The target was inosine/xanthosine triphosphatase from Bacillota.

Target sequence: MKIVIGSMNKAKIQAVKEVFPEAVIVTEDADSGVSAQPFSDEETRQGAINRALSCLDTQDATFGIGLEGGVMFIGNQLYLCNWGALAFSDQLYTASGARIALPHEITEQLIQGRELGDVMDEFAKRKQVRQQEGAVGIFTSERISRRSMFRHVMELLRGQWEFTKEKKESKYRTRR

Starting minibinder sequence: SKRMDEIKAIAEKAKKMEDLIEQFGLYIAVINRLKKVPDDSPDAKEAERLIPIMQKNAYEVLDKIRQ

This is the structural model for those sequences.
């Protein structure tokens, strides 16, 4: 089983390896087709889909995988969001991970033209926390890692694929 | 340039956008793309001029979201 992931990000790659330990993982720098800082569920989900579909076109790929981080407003509060997509044959599965509220000052930094990852790296350096954890690590006191957040999305995607596979096998079952 | 024309088209779309959340996101996208214009580009001075304008527009939209 060959899985192509549309990211060079270590946390995303490790999440895929943990959920698909039987697979050969190949990485690509796939274009999301959306802004560098997605600003809605819909934009973030589309970025994940675009990466997954691009990766499935790689020779001998069994799955194409896209994982995309973004932000969104719920009311006047900024939230972290994330989406994953798994492309297989003519099938596409999508799932989102947890939401976490972000402090209001993050919105100000985004207006200044900074990307969330850069803001979180600087914040982590100031607070002497691990920079690889990103927003989710910082704002959960390291109870949830960025890798763990993406791993949960990968579990949802694998589960959807397995459910559909079992349903197709049940459909073709006959008494013999 | 085509790059600057595309950025300005996004800014015009943002100006006409009625949904405040979408409008804010479009202004952020414009700011990010303007900041990626290389310092040695013929467009660098226009980008520097536009950034504070787009930031002001983003703050105005944010105030409406917070109301």
């Amino acid at each position: 089983m060959k899985i192509v992931i549309g990211s060079m990000n270590k946390a995303k790659i490790q999440a895929v390896k943990e959920v698909f330990p039987e697979a050969v993982i190949v990485t690509e720098d796939a274009d999301s087709g959306v802004s560098a800082q997605p600003f809605s569920d819909e934009e973030t989900r589309q970025g994940a889909i675009n990466r997954a579909l691009s990766c499935l076109d790689t020779q001998d790929a069994t799955f194409g995988i896209g994982l995309e981080g973004g932000v969104m407003f719920i009311g006047n509060q900024l939230y972290l969001c994330n989406w994953g997509a798994l492309a297989f044959s003519d099938q596409l599965y999508t799932a989102s991970g947890a939401r976490i509220a972000l402090p209001h000052e993050i919105t100000e930094q985004l207006i200044q033209g900074r990307e969330l990852g850069d803001v979180m790296d600087e914040f982590a350096k100031r607070k002497q926390v691990r920079q690889q954890e990103g927003a989710v690590g910082i704002f959960t006191s390291e109870r949830i890692s960025r890798r763990s957040m993406f791993r949960h999305v990968m579990e949802l995607l694998r589960g959807q694929w397995e459910f559909t596979k079992e349903k197709k096998e049940s459909k073709y079952r006959t008494r013999r | 340039s085509k790059r600057m024309d595309e950025i300005k088209a996004i800014a015009e779309k943002a100006k006409k956008m009625e949904d405040l959340i979408e409008q804010f996101g479009l202004y952020i996208a414009v700011i990010n793309r303007l900041k990626k214009v290389p310092d040695d580009s013929p467009d660098a001075k226009e980008a520097e001029r536009l950034i504070p304008i787009m930031q002001k527009n983003a703050y105005e939209v944010l105030d409406k979201i917070r109301q």

However plausible they seem, all structures and binding effects described here were computed, not measured.

The first variant, Y59E/L62V, was predicted to be very harmful. In the starting design, Tyr59 on binder helix 3 hydrogen-bonded to the target's Glu108 and Gln112 and lay against Glu108 and Ile111, while binder Leu62 rested on target Phe73 and Thr107. After the swaps, the binder could not be placed reliably. A glutamate may have been repelled by target Glu108, and the shorter valine may have covered less nonpolar surface, but the two effects could not be separated.

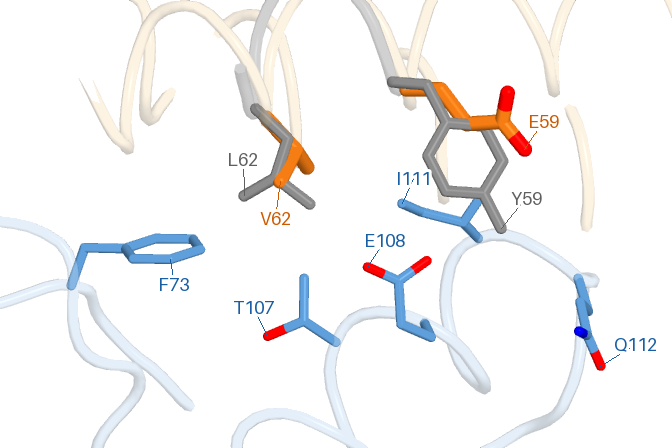
Y59E/L62V near target Phe73, Thr107, Glu108, Ile111 and Gln112, with old side chains in gray, new ones in orange and target residues in blue. Throughout, dashed lines are the polar contacts of just the one model drawn; some don't hold up in repeat predictions, and the text doesn't count them.

A58E also underperformed the starting design in silico by a wide margin. Binder Ala58, on helix 3, had its methyl group against target Ile111, and the variant yielded no dependable model of the complex. A long, charged side chain probably found too little room and too little water in that snug, nonpolar spot.

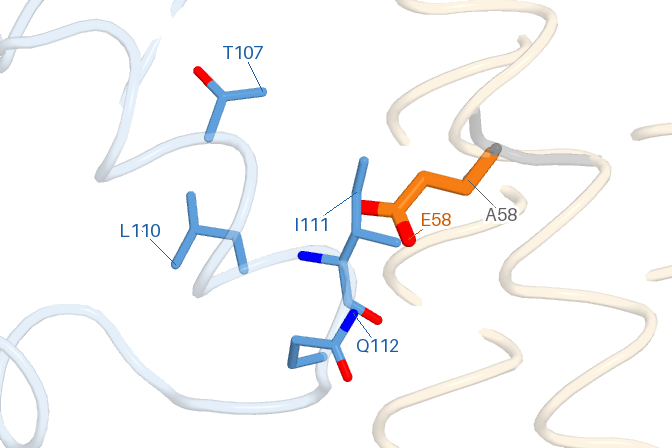
A58E laid onto the earlier design's pose, beside target Thr107, Leu110, Ile111 and Gln112.

The charge reversal E22K was predicted to be harmless but brought no gain. Neither the glutamate nor the lysine at this position on binder helix 2 kept a lasting contact with the target, which was consistent with the lack of effect. The starting design remained the incumbent.

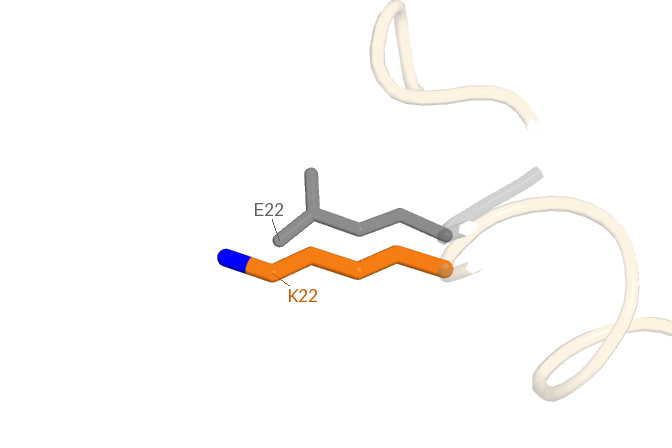
E22K, with no target residue close enough to be drawn.

With Q55I, the design was expected to be a weaker binder. Gln55 on binder helix 3 both leaned on target Ile111 and hydrogen-bonded to its backbone; with isoleucine there, the binding arrangement became uncertain. Isoleucine might seem a natural partner for another isoleucine, but its side chain cannot form hydrogen bonds, and that was the likely cost.

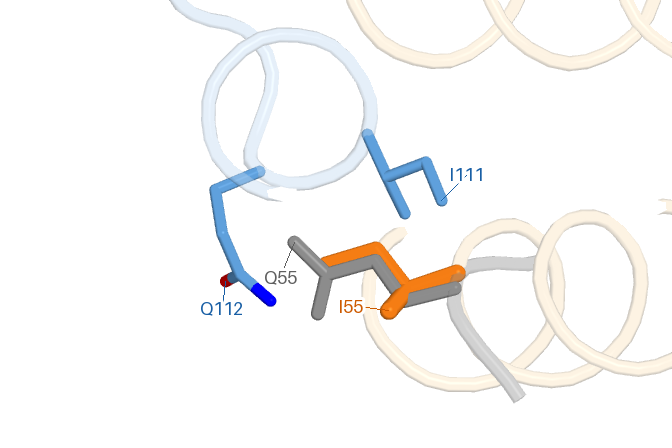
Q55I next to target Ile111 and Gln112.

A29Y underperformed the incumbent in silico. Ala29 on binder helix 2 only grazed Ser35, in a target loop, and the tyrosine variant did not settle into a trustworthy position. The aromatic ring may have been too bulky for the space beside that loop.

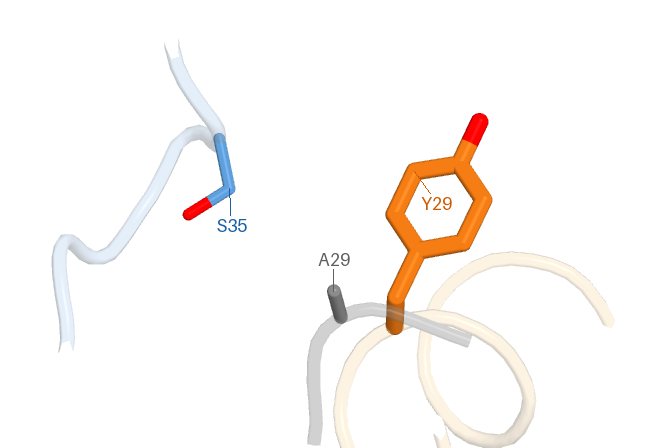
A29Y and target Ser35.

Q55E was predicted to do severe harm. The contact of binder Gln55 with target Ile111 gave way to a complex that could not be modelled with confidence. Glutamate has nearly the shape of glutamine, but it trades the hydrogen-bond donor for a negative charge. Loss of the donor would account for both swaps at this position, and a charge facing a backbone carbonyl could explain why this one cost more than isoleucine.

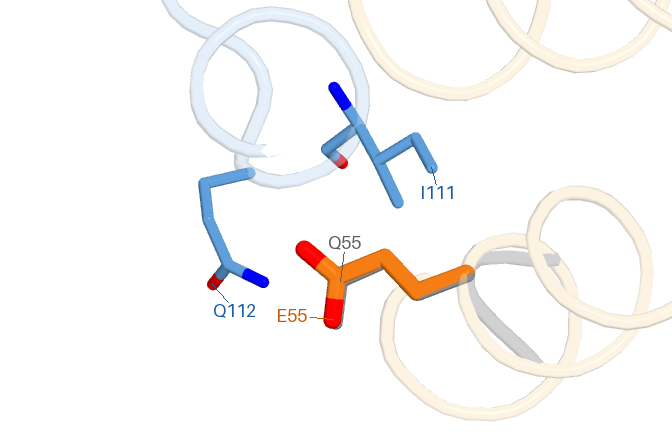
Q55E superimposed on the earlier design's pose, with target Ile111 and Gln112.

I21S outperformed the starting design in silico and became the incumbent. Ile21 on binder helix 2 had simply rested against Phe73, in a target strand. Serine kept that contact and added a hydrogen bond to the Phe73 backbone, while binder Glu22 came to lie against target Ser40. A small hydroxyl side chain is well suited to an exposed strand backbone, and it may also have let the helix sit closer.

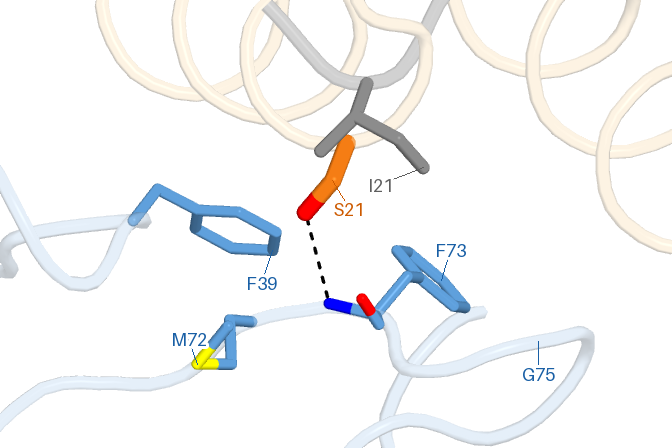
I21S among target Phe39, Met72, Phe73 and Gly75.

Added on top of Ser21, E22K/M54H was predicted to be helpful, and both swaps were carried forward. Binder Lys22 kept the contact with target Ser40 and formed a salt bridge with target Glu42. Position 54, on binder helix 3, had no persistent target contact as either methionine or histidine. The salt bridge was the visible explanation, and Ser21 may have brought it within reach, since E22K had made no difference earlier. Neither swap was tested alone in this background, however, so the credit could not be assigned.

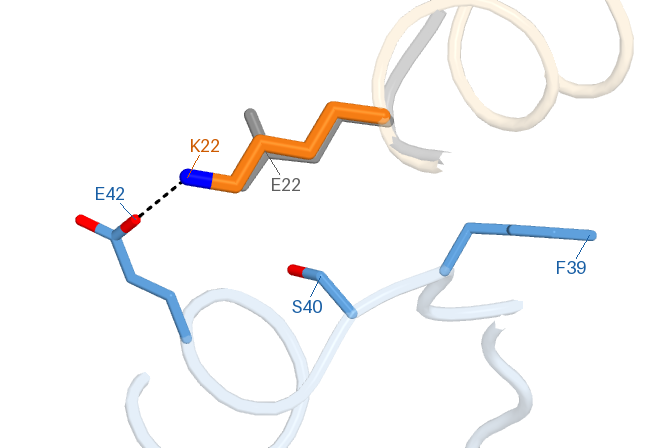
E22K beside target Phe39, Ser40 and Glu42.

K22F was expected to be a much weaker binder than the new incumbent. The salt bridge to target Glu42 and the contact with Ser40 disappeared, and binder Phe22 instead lay against target Glu43 and made a backbone-to-backbone hydrogen bond with target Phe39. Binder Ser21 also gained a bond to the Phe39 backbone, while binder Ile65 lost touch with target Asn76. These changes suggested a shifted binder whose new contacts did not repay the loss of the charge pair.

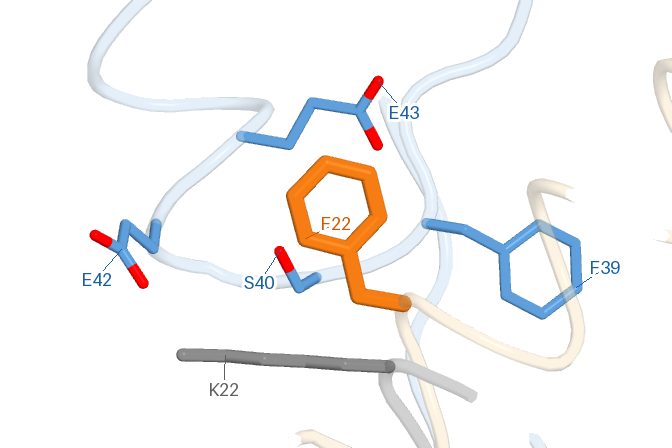
K22F with target Phe39, Ser40, Glu42 and Glu43.

The reversion S21I greatly underperformed the incumbent in silico. Binder Ile21 still touched target Phe73, but the hydrogen bond to its backbone was gone. This supported the inference that the polar link, perhaps together with the small size of serine, was worth more here than extra nonpolar bulk.

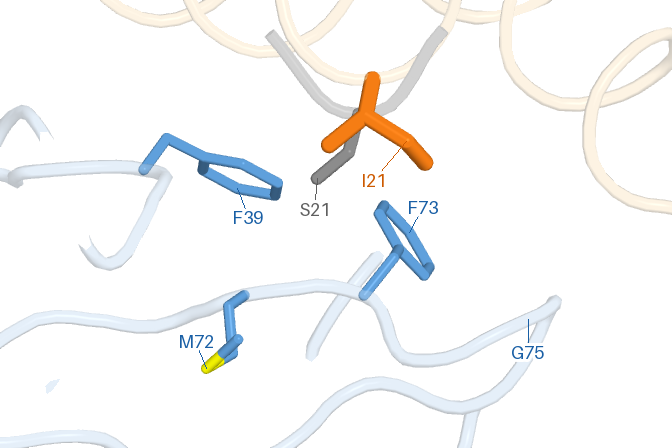
S21I near target Phe39, Met72, Phe73 and Gly75.

The double swap I28E/A29I was predicted to be strongly harmful. In the incumbent, Ile28 on binder helix 2 nestled against target Leu110 and Ile111, and binder Ala29 just brushed target Ser35. No reliable bound structure emerged for the variant. Pressing a carboxylate onto two aliphatic side chains was the more obvious liability, although the larger residue at position 29 could have contributed.

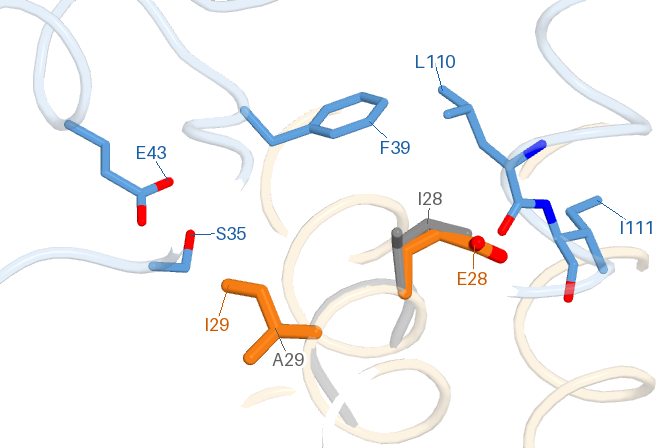
I28E/A29I laid onto the earlier design's pose, with target Ser35, Phe39, Glu43, Leu110 and Ile111.

I28E/K35E was likewise expected to bind far more weakly, and its placement on the target was uncertain. Besides replacing the nonpolar Ile28, it removed Lys35 on binder helix 2, which had hydrogen-bonded to the backbone of target Gln112 and lain against Gly113. Those target residues sit where a helix ends, and the free carbonyls at such sites generally favor lysine over glutamate. Both variants containing I28E fared very poorly, which cast suspicion on that swap without isolating it.

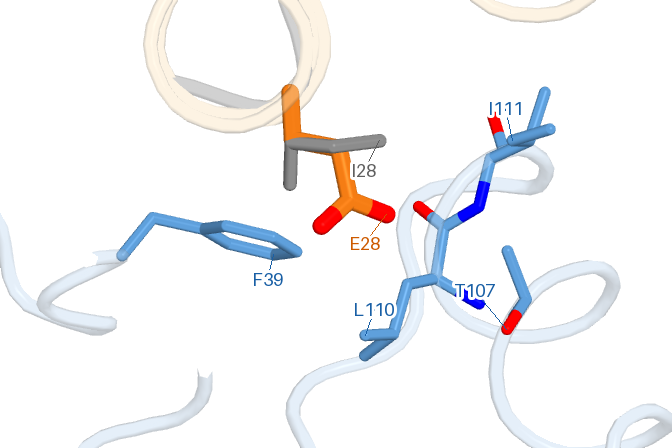
I28E superimposed on the earlier design's pose, near target Phe39, Thr107, Leu110 and Ile111.

The conservative swap S21T underperformed in silico. Binder Thr21 stayed in contact with target Phe73 but, despite its hydroxyl, did not reproduce the serine's bond to the backbone. The added methyl group may have kept the hydroxyl from turning the required way.

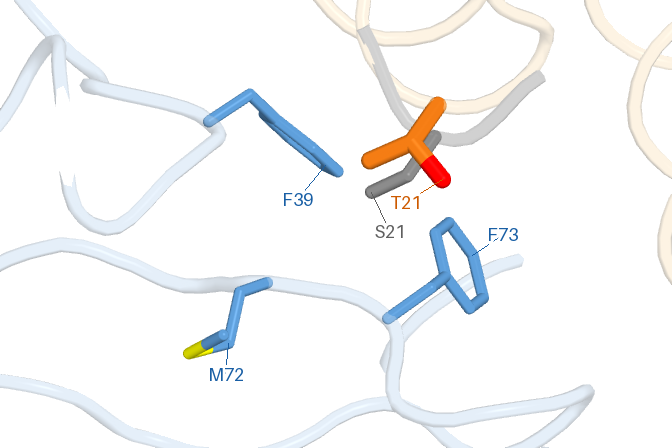
S21T beside target Phe39, Met72 and Phe73.

A29D was expected to be a stronger binder and replaced the incumbent. Where binder Ala29 had scarcely reached target Ser35, Asp29 sat against it. A short polar side chain plausibly suited this polar loop residue, closing the gap without the bulk of tyrosine. No hydrogen bond or salt bridge appeared, so the contacts did not show whether the charge mattered.

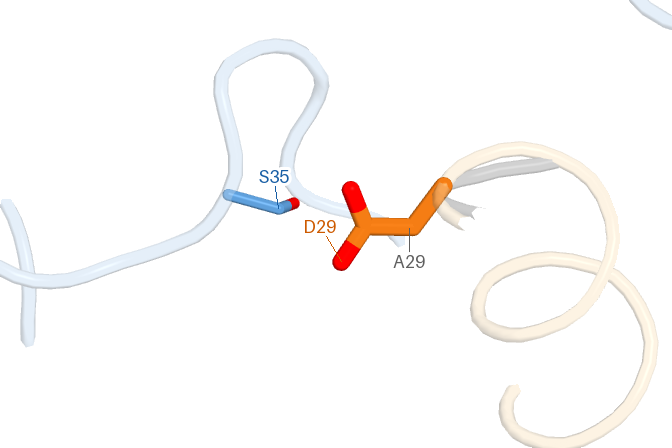
A29D and target Ser35.

In that background, S21K was predicted to be harmful. Binder Lys21 still lay against target Phe73, but its hydrogen bond went to the backbone of target Gly75, and binder Arg66 gained a bond to the backbone of target His104. These apparently did not make up for the missing bond to Phe73, which isoleucine and threonine had also lacked.

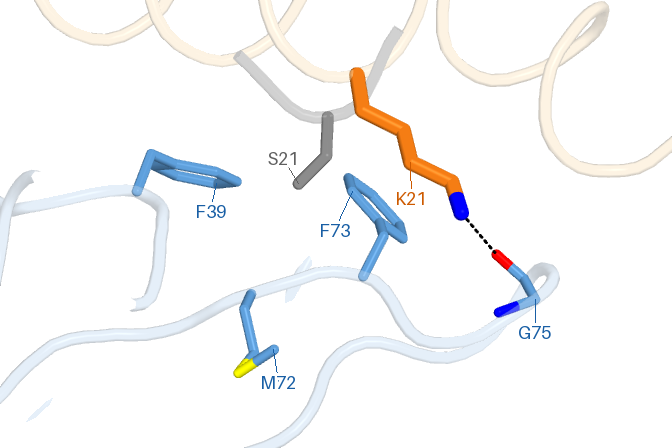
S21K among target Phe39, Met72, Phe73 and Gly75.

The best design overall carried I21S/E22K/A29D/M54H. It far outperformed the starting design in silico, and its interface was predicted with confidence.

Final sequence: SKRMDEIKAIAEKAKKMEDLSKQFGLYIDVINRLKKVPDDSPDAKEAERLIPIHQKNAYEVLDKIRQ

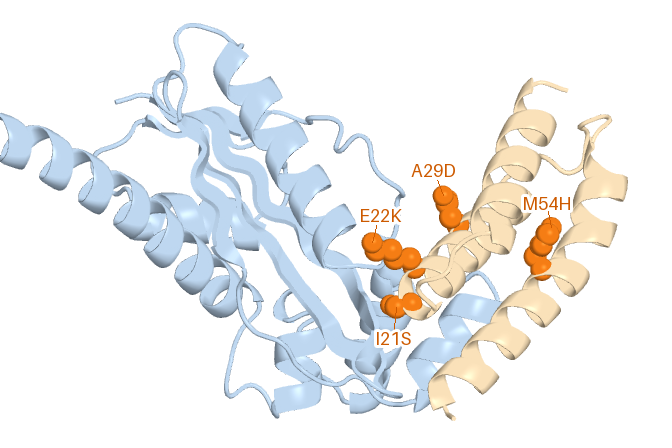
The whole final complex, with the target in pale blue, the binder in pale orange and the side chains that differ from the start as orange spheres.

Taken together, the predictions favored a binder whose helices 2 and 3 covered the nonpolar surface around target Phe73 and Ile111. In the final model, binder Phe24 spanned target Phe39, Phe73, Thr107 and Ile111, and binder Ile65 met target Phe73 and Asn76, although neither position was varied. The same surface was served by aliphatic residues at binder positions 28 and 62, a small alanine at 58, and Tyr59, which lay on target Ile111 and hydrogen-bonded to target Gln112. Of these, only position 58 was tested alone.

Around that core, the models favored side chains that hydrogen-bonded to the target's backbone: binder Ser21 to target Phe73, binder Gln55 to target Ile111 and, on less direct evidence, binder Lys35 to target Gln112. Serine at 21 and glutamine at 55 outperformed every alternative tried. At the edge, a compact aspartate at binder position 29 suited target Ser35. Lysine was much preferred to phenylalanine at binder position 22, although its salt bridge with target Glu42 was not among the final model's contacts, and binder His54 had no demonstrated role of its own.

The predictions argued against larger residues at binder position 21, aromatic rings at 22 or 29, and loss of the hydrogen-bond donor at 55. Above all, they disfavored negative charge around target Ile111: every variant with glutamate at binder position 28, 55, 58 or 59, alone or with another swap, was expected to be a much weaker binder.